# Reshaping a minibinder against a DUF7352 domain-containing protein

Our starting design was a helical minibinder of 94 residues, lying with its first and fourth helices against a DUF7352 domain-containing protein.

Starting design: SERERIERTFDAAGEKTTERLFGVGGTEEEKRAWRDIFRALRDRYLRLLPEGPSAAEIVRIVEEEARRRLRAAFPESEAAFLLEYIARFLRRLA

Target: MKVFKYPLEVRSNVLTVPFGAQILSVGQQNGQLCLWALVEPDARDVQIEITVVGTGWDIKGSLADFVDGFLGTVQVGAFVWHVFDTTMGAPHE

Predicted complex (target, then binder):
């Protein structure tokens, strides 16, 4: 197994990860918001959805869609970002 | 109604996750298996809704059925990954 790093953008991210990936943490590295996952590199691909929102933003969707998928809060410079796994029930644009 | 809302929520989640989880690396057989599992769980949930169990009890029952069906259709590591997403979804309904 290995730890993989995935850069994240604000709002919706569709990530292709090895099947069975376990999200370890969210954070920043050199001003870049990132997600780290423990993976089996040889596993086949699966896609997940990660949603990034700022403090105070209006969030559409049910509370449960976000609370059960919450991964963490990350400060990047002057901004504070909240990161959610929204694969099962995401707000939509 | 509550029943219609739950049915729409299951149907929307099943459709989204079939394409999200299996759209790139999944076979048509796996997409069908996932859709069939999701449909079976929806039907079980809806059957239990008027029968008297609490929402928390329904979630436990449906989650156990999900575990059995996933382990029958997918390798153990994949079934565990998929089960985590179903468990989150079921808590959302309660």
């Amino acid at each position: 197994m290995k730890v993989f790093k995935y850069p994240l953008e604000v709002r919706s991210n569709v990530l292709t990860v090895p099947f069975g990936a376990q999200i370890l943490s969210v954070g920043q590295q050199n001003g870049q918001l990132c997600l780290w996952a423990l993976v089996e590199p040889d596993a086949r691909d699966v896609q997940i959805e990660i949603t990034v929102v700022g403090t105070g933003w209006d969030i559409k969707g049910s509370l449960a869609d976000f609370v059960d998928g919450f991964l963490g809060t990350v400060q990047v410079g002057a901004f504070v970002w909240h990161v959610f796994d929204t694969t099962m029930g995401a707000p939509h644009e | 109604s509550e029943r219609e809302r739950i049915e729409r929520t299951f149907d929307a989640a099943g459709e989204k996750t079939t394409e999200r989880l299996f759209g790139v690396g999944g076979t048509e057989e796996e997409k069908r298996a996932w859709r069939d599992i999701f449909r079976a769980l929806r039907d079980r949930y809806l059957r239990l809704l008027p029968e008297g169990p609490s929402a928390a009890e329904i979630v436990r029952i449906v989650e156990e059925e999900a575990r059995r069906r996933l382990r029958a259709a997918f390798p153990e590591s994949e079934a565990a990954f998929l089960l985590e997403y179903i468990a989150r979804f079921l808590r959302r309904l309660a």

Helix 1 rested on the target's V46–E49 strand and T86–M88 loop. Helix 4 ran from the target's F19 to its acidic D65, D68 and D85, while binder E30 and E78 paired with target R44. Every structure here was computed, and every verdict on binding came from prediction rather than measurement. We compared each mutant with the incumbent, the best design up to that point.

## Y85→R

Y85→R, in helix 4, was predicted to improve binding. The tyrosine had hydrogen-bonded to target D85 and leaned on it and on T87 and M88. Arginine kept the M88 contact and made a salt bridge with that aspartate. A long, positive side chain probably suited a spot where an acid lay beside a methionine. This mutant became the incumbent.

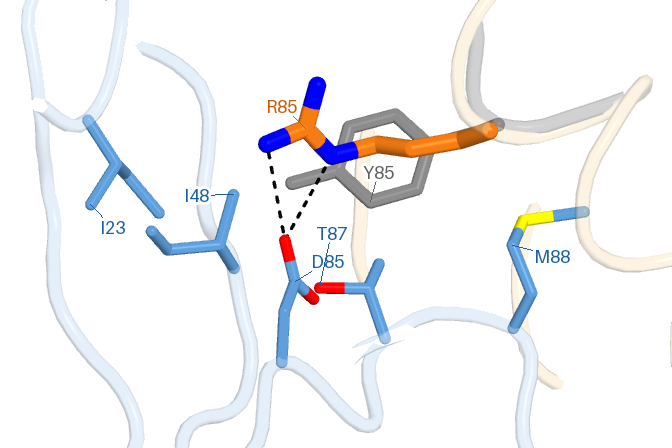
Y85→R near target D85, T87 and M88, with the old side chain in gray, the new one in orange and target residues in blue. Each close-up shows one of several predicted models, with close polar atoms joined by dashes; only those that persist from model to model count as bonds in the text.

## A12→P and L82→I

With A12→P and L82→I, predicted affinity hardly moved. Proline in helix 1 gave up alanine's contact with target P91, while isoleucine in helix 4 met target F19 just as leucine had. Neighboring contacts came and went without net benefit, and the incumbent stayed.

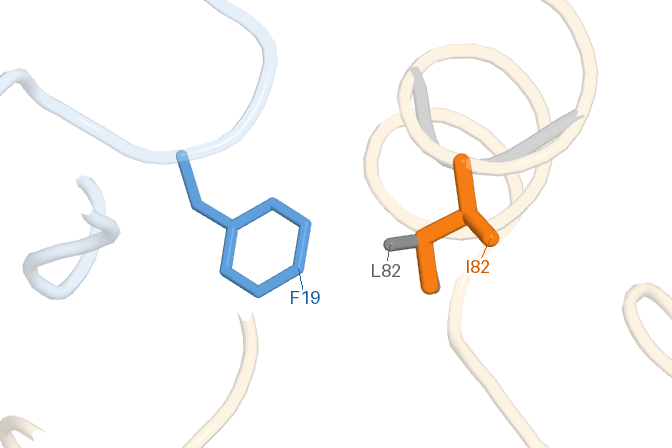
L82→I beside target F19.

## R20→T, F22→R, E30→K and R88→Q

Together, R20→T, F22→R, E30→K and R88→Q were expected to hurt badly. The mutant could not be placed reliably on the target, so we had only the old contacts to go on. Binder R20, E30 and R88 had formed salt bridges with target E49, R44 and D85 respectively, and binder F22 had covered target F19. Putting lysine opposite an arginine may have added repulsion, but no single mutation could be blamed. We kept the incumbent.

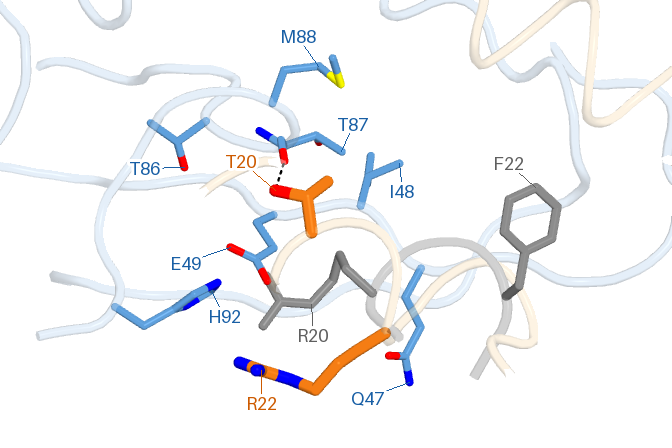
R20→T and F22→R, with target Q47, I48, E49 and T86–M88.

## K16→Y and E78→D

Predicted affinity decreased sharply with K16→Y and E78→D. In helix 1, lysine had paired with target E49 and hydrogen-bonded to the backbone of target T86, T87 and G89. Tyrosine offered only a hydrogen bond to E49 and contact with target A90. In helix 4, the shorter aspartate still touched target F19 but lost the bridge to R44. Either loss could have mattered, and neither mutation was kept.

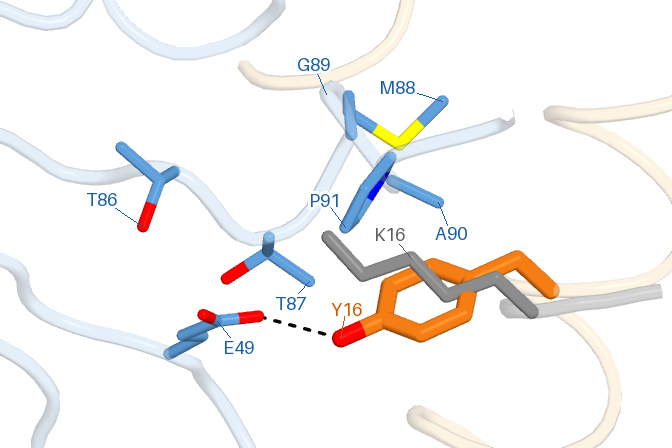
K16→Y with target E49 and the T86–P91 loop.

## E78→D and R92→A

Combining E78→D with R92→A was predicted to impair binding severely. Here the aspartate retained its bridge to target R44. Alanine, near the end of helix 4, lost arginine's bridge to target D65 and its hydrogen bond to the target's M88 backbone, though it still touched A64 and its own backbone bonded to D68. Binder L21 also slipped off target V46 and T87. The cause remained ambiguous, and the incumbent stood.

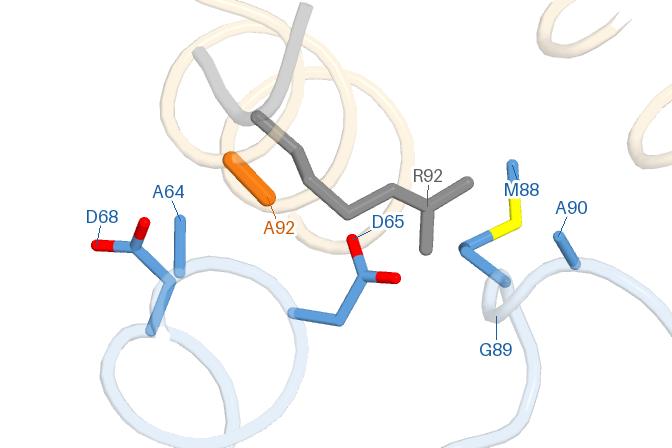
R92→A near target A64, D65, D68 and M88.

## R20→L and L21→F

The helix 1 pair R20→L and L21→F was expected to help. Leucine surrendered arginine's bridge to target E49, but settled against target Q47 and T87, with a backbone-to-backbone hydrogen bond to Q47. Phenylalanine kept the contacts with target V46 and T87 and extended to M88. Fuller nonpolar coverage may have outweighed the lost charge pair, although the two mutations shared the credit. Both were carried forward.

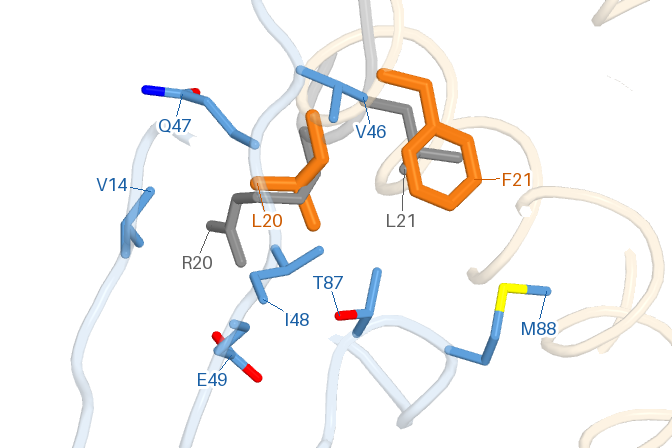
R20→L and L21→F against target V46, Q47, E49, T87 and M88.

## A13→G and E78→D

A13→G with E78→D brought a large decrease in predicted affinity. Alanine had only grazed target M88, and glycine, which tends to loosen helices, made no lasting contact. Aspartate again missed target R44, as did the backbone of binder G25. E78→D had now appeared in three poor mutants, making it a suspect, though it was never tested alone and had once kept its bridge. The incumbent remained.

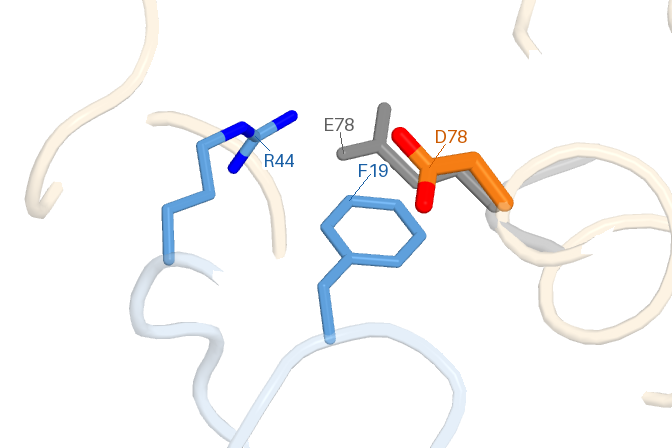
E78→D with target F19 and R44.

## G25→S

G25→S left predicted binding essentially unchanged. In the loop after helix 1, glycine's backbone had hydrogen-bonded to target R44. Serine instead rested against R44 and bonded to the backbone of target D45. It looked like an even trade, and glycine stayed.

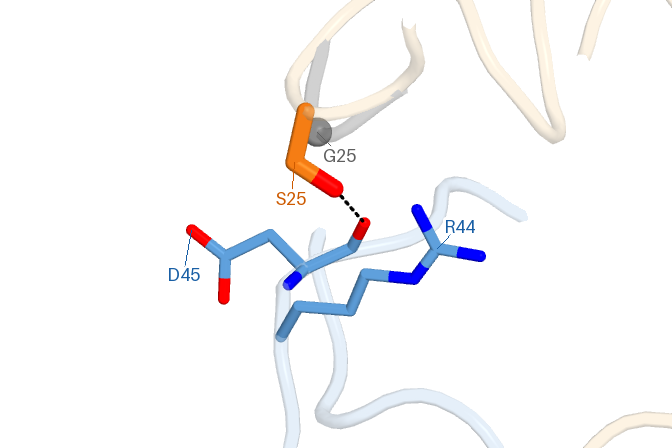
G25→S beside target R44 and D45.

## W34→Y

W34→Y, in helix 2, was expected neither to help nor to hurt. Neither ring held a steady contact with the target, which probably explained the indifference. Tryptophan was retained.

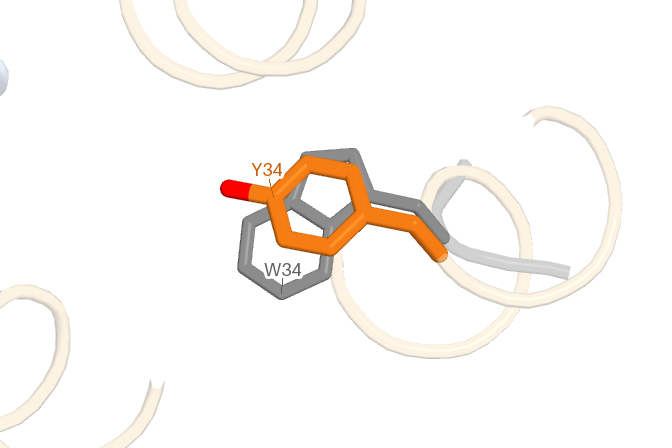
W34→Y, with no target residue close enough to be drawn.

## V24→T and S77→Y

Predicted affinity decreased with V24→T and S77→Y. Tyrosine in helix 4 reached target F19, where serine had merely brushed G20. In the binder's loop, however, the more polar threonine lost valine's contact with target Q47. Binder F21 also left target M88, and binder G25 lost its bond to target R44. The added ring apparently did not repay those losses, so we dropped both mutations.

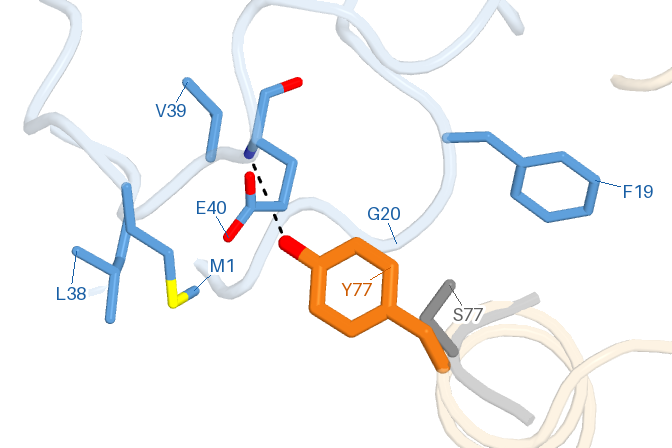
S77→Y near target F19, G20 and L38–E40.

## R91→E

Reversing a charge with R91→E made little difference to predicted affinity. One might have expected repulsion from target D68, but in this background both arginine and glutamate only skimmed it from helix 4. The incumbent was unchanged.

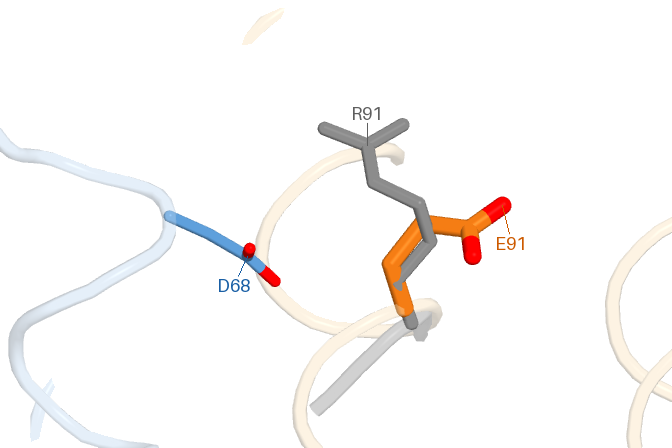
R91→E near target D68.

## A13→V, P50→G, A55→D and R92→S

The set A13→V, P50→G, A55→D and R92→S was predicted to improve binding. Valine turned alanine's glancing touch into nonpolar packing against target M88 and A90, a plausible but unisolated source of the gain. Binder positions 50, in a loop, and 55, in helix 3, stayed clear of the target. Serine kept contact with target A64 while giving up the bridge to D65 and the hydrogen bond to M88. Those arginine contacts thus appeared dispensable, casting further suspicion on E78→D in its earlier pairing with R92→A. All four mutations entered the incumbent.

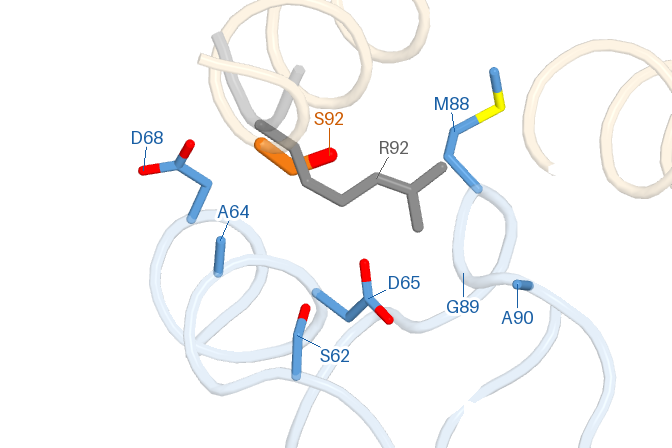
R92→S near target A64, D65, D68 and M88.

## F21→P

On its own, F21→P was expected to hurt greatly. The ring's contacts with target V46, T87 and M88 all vanished. Proline's backbone hydrogen-bonded to target Q47, but binder L20 lost its own bond there, and binder G25 let go of target R44. Proline probably both emptied a nonpolar site and distorted the end of helix 1. We kept phenylalanine.

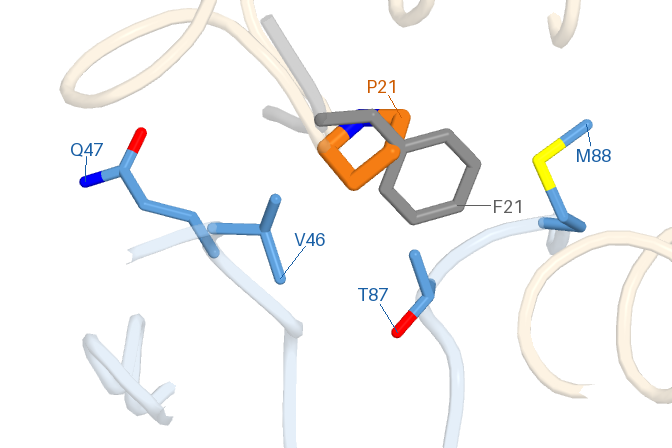
F21→P with target V46, Q47, T87 and M88.

## L20→N and R91→Y

L20→N and R91→Y were predicted to impair binding markedly. Yet asparagine preserved leucine's packing and backbone bond with target Q47, and tyrosine, like arginine, scarcely reached target D68. Binder F21 did lose target V46, but the contacts did not really explain so large a drop. Neither mutation was adopted.

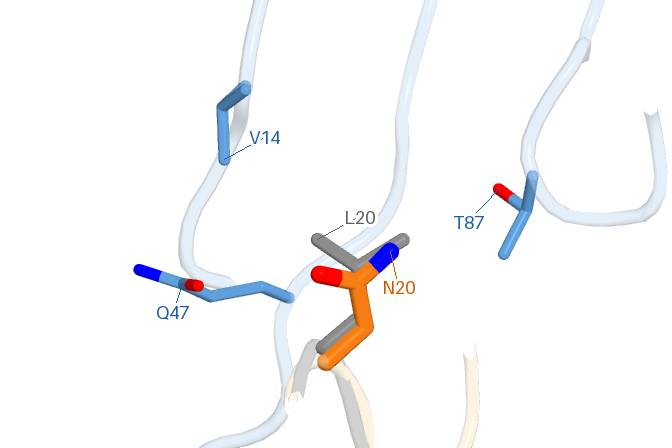
L20→N near target V14, Q47 and T87.

## L20→M, F21→L, R85→Q and R91→H

Predicted affinity fell steeply with L20→M, F21→L, R85→Q and R91→H. Methionine spread beyond target Q47 to I48, E49 and T87, while histidine remained marginal at target D68. Leucine lost the ring's packing on target V46, T87 and M88, making only a backbone bond to R44. Neutral glutamine kept target M88 but lost the bridge to D85. Elsewhere, binder F22 left target F19, and binder E30 parted from target R44. Methionine's wider reach apparently could not compensate, and the incumbent held.

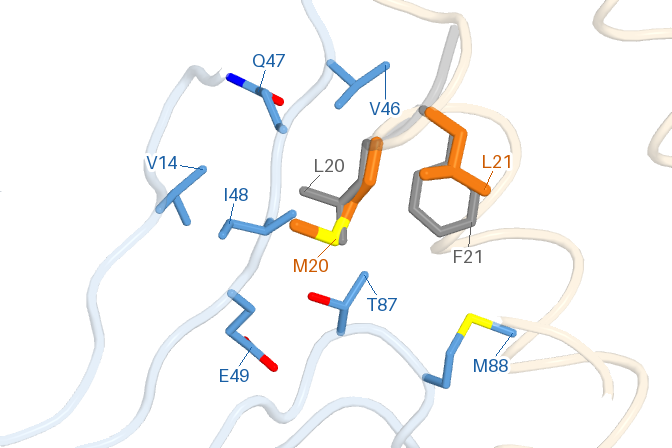
L20→M and F21→L with target V46–E49, T87 and M88.

## V13→I, F21→H, R85→Y and R88→K

V13→I, F21→H, R85→Y and R88→K were expected to hurt substantially. Isoleucine added a contact with target G89, and lysine preserved arginine's interactions with target D68 and D85. The smaller, more polar histidine held target V46 but lost T87 and M88. Tyrosine touched more of the target, yet traded the salt bridge with D85 for a hydrogen bond. Given the earlier single mutants, binder positions 21 and 85 were the likeliest causes. The incumbent stayed.

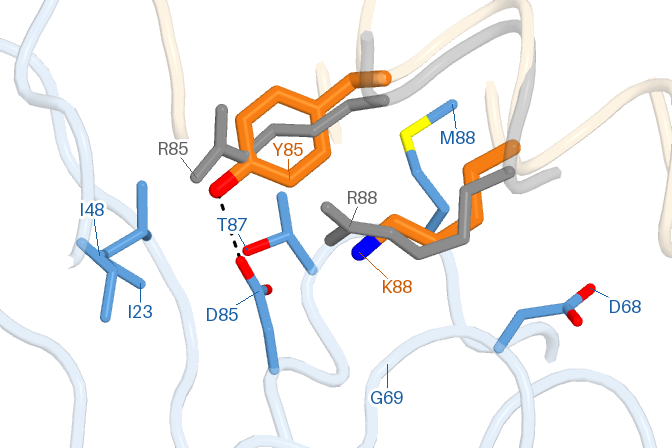
R85→Y and R88→K near target D68, D85, T87 and M88.

## The final design

The best design carried A13→V, R20→L, L21→F, P50→G, A55→D, Y85→R and R92→S. Its interface was modelled confidently, and it was predicted to bind far better than the starting design.

Final design: SERERIERTFDAVGEKTTELFFGVGGTEEEKRAWRDIFRALRDRYLRLLGEGPSDAEIVRIVEEEARRRLRAAFPESEAAFLLERIARFLRSLA

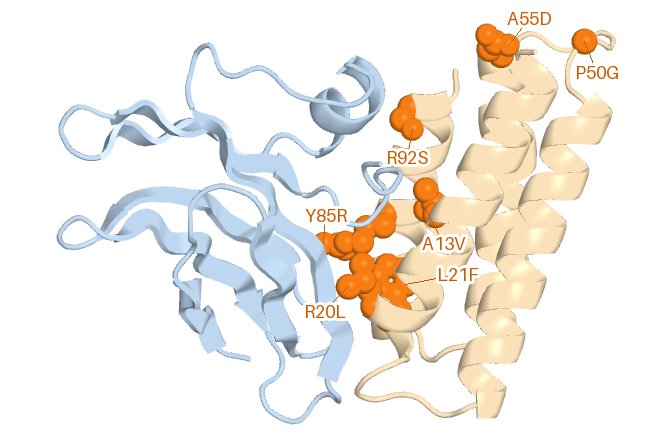
The whole final complex, with the target in pale blue, the binder in pale orange and side chains that differ from the start as orange spheres.

## What the target wanted

The predictions favored nonpolar cover around target V46, T87 and M88, with phenylalanine at binder position 21, supported by valine at 13 and leucine at 20. Binder V24 on target Q47, and binder F22, F81 and L82 on target F19, extended that packing.

Around it, they favored complementary charges. Arginine at binder position 85, facing target D85, was the clearest case, with a positive residue at 88 beside it. The best design also kept binder K16 for target E49 and the nearby loop backbone, and binder E30 and E78 for target R44, though none of these was tested alone.

Binder positions 25, 34 and 91 each tolerated a substitution, and 92 did not need arginine. The predictions argued against proline at 21 and against giving up the charge at 85. More tentatively, they disfavored shortening E78, replacing K16, or putting small polar residues at 20, 21 or 24.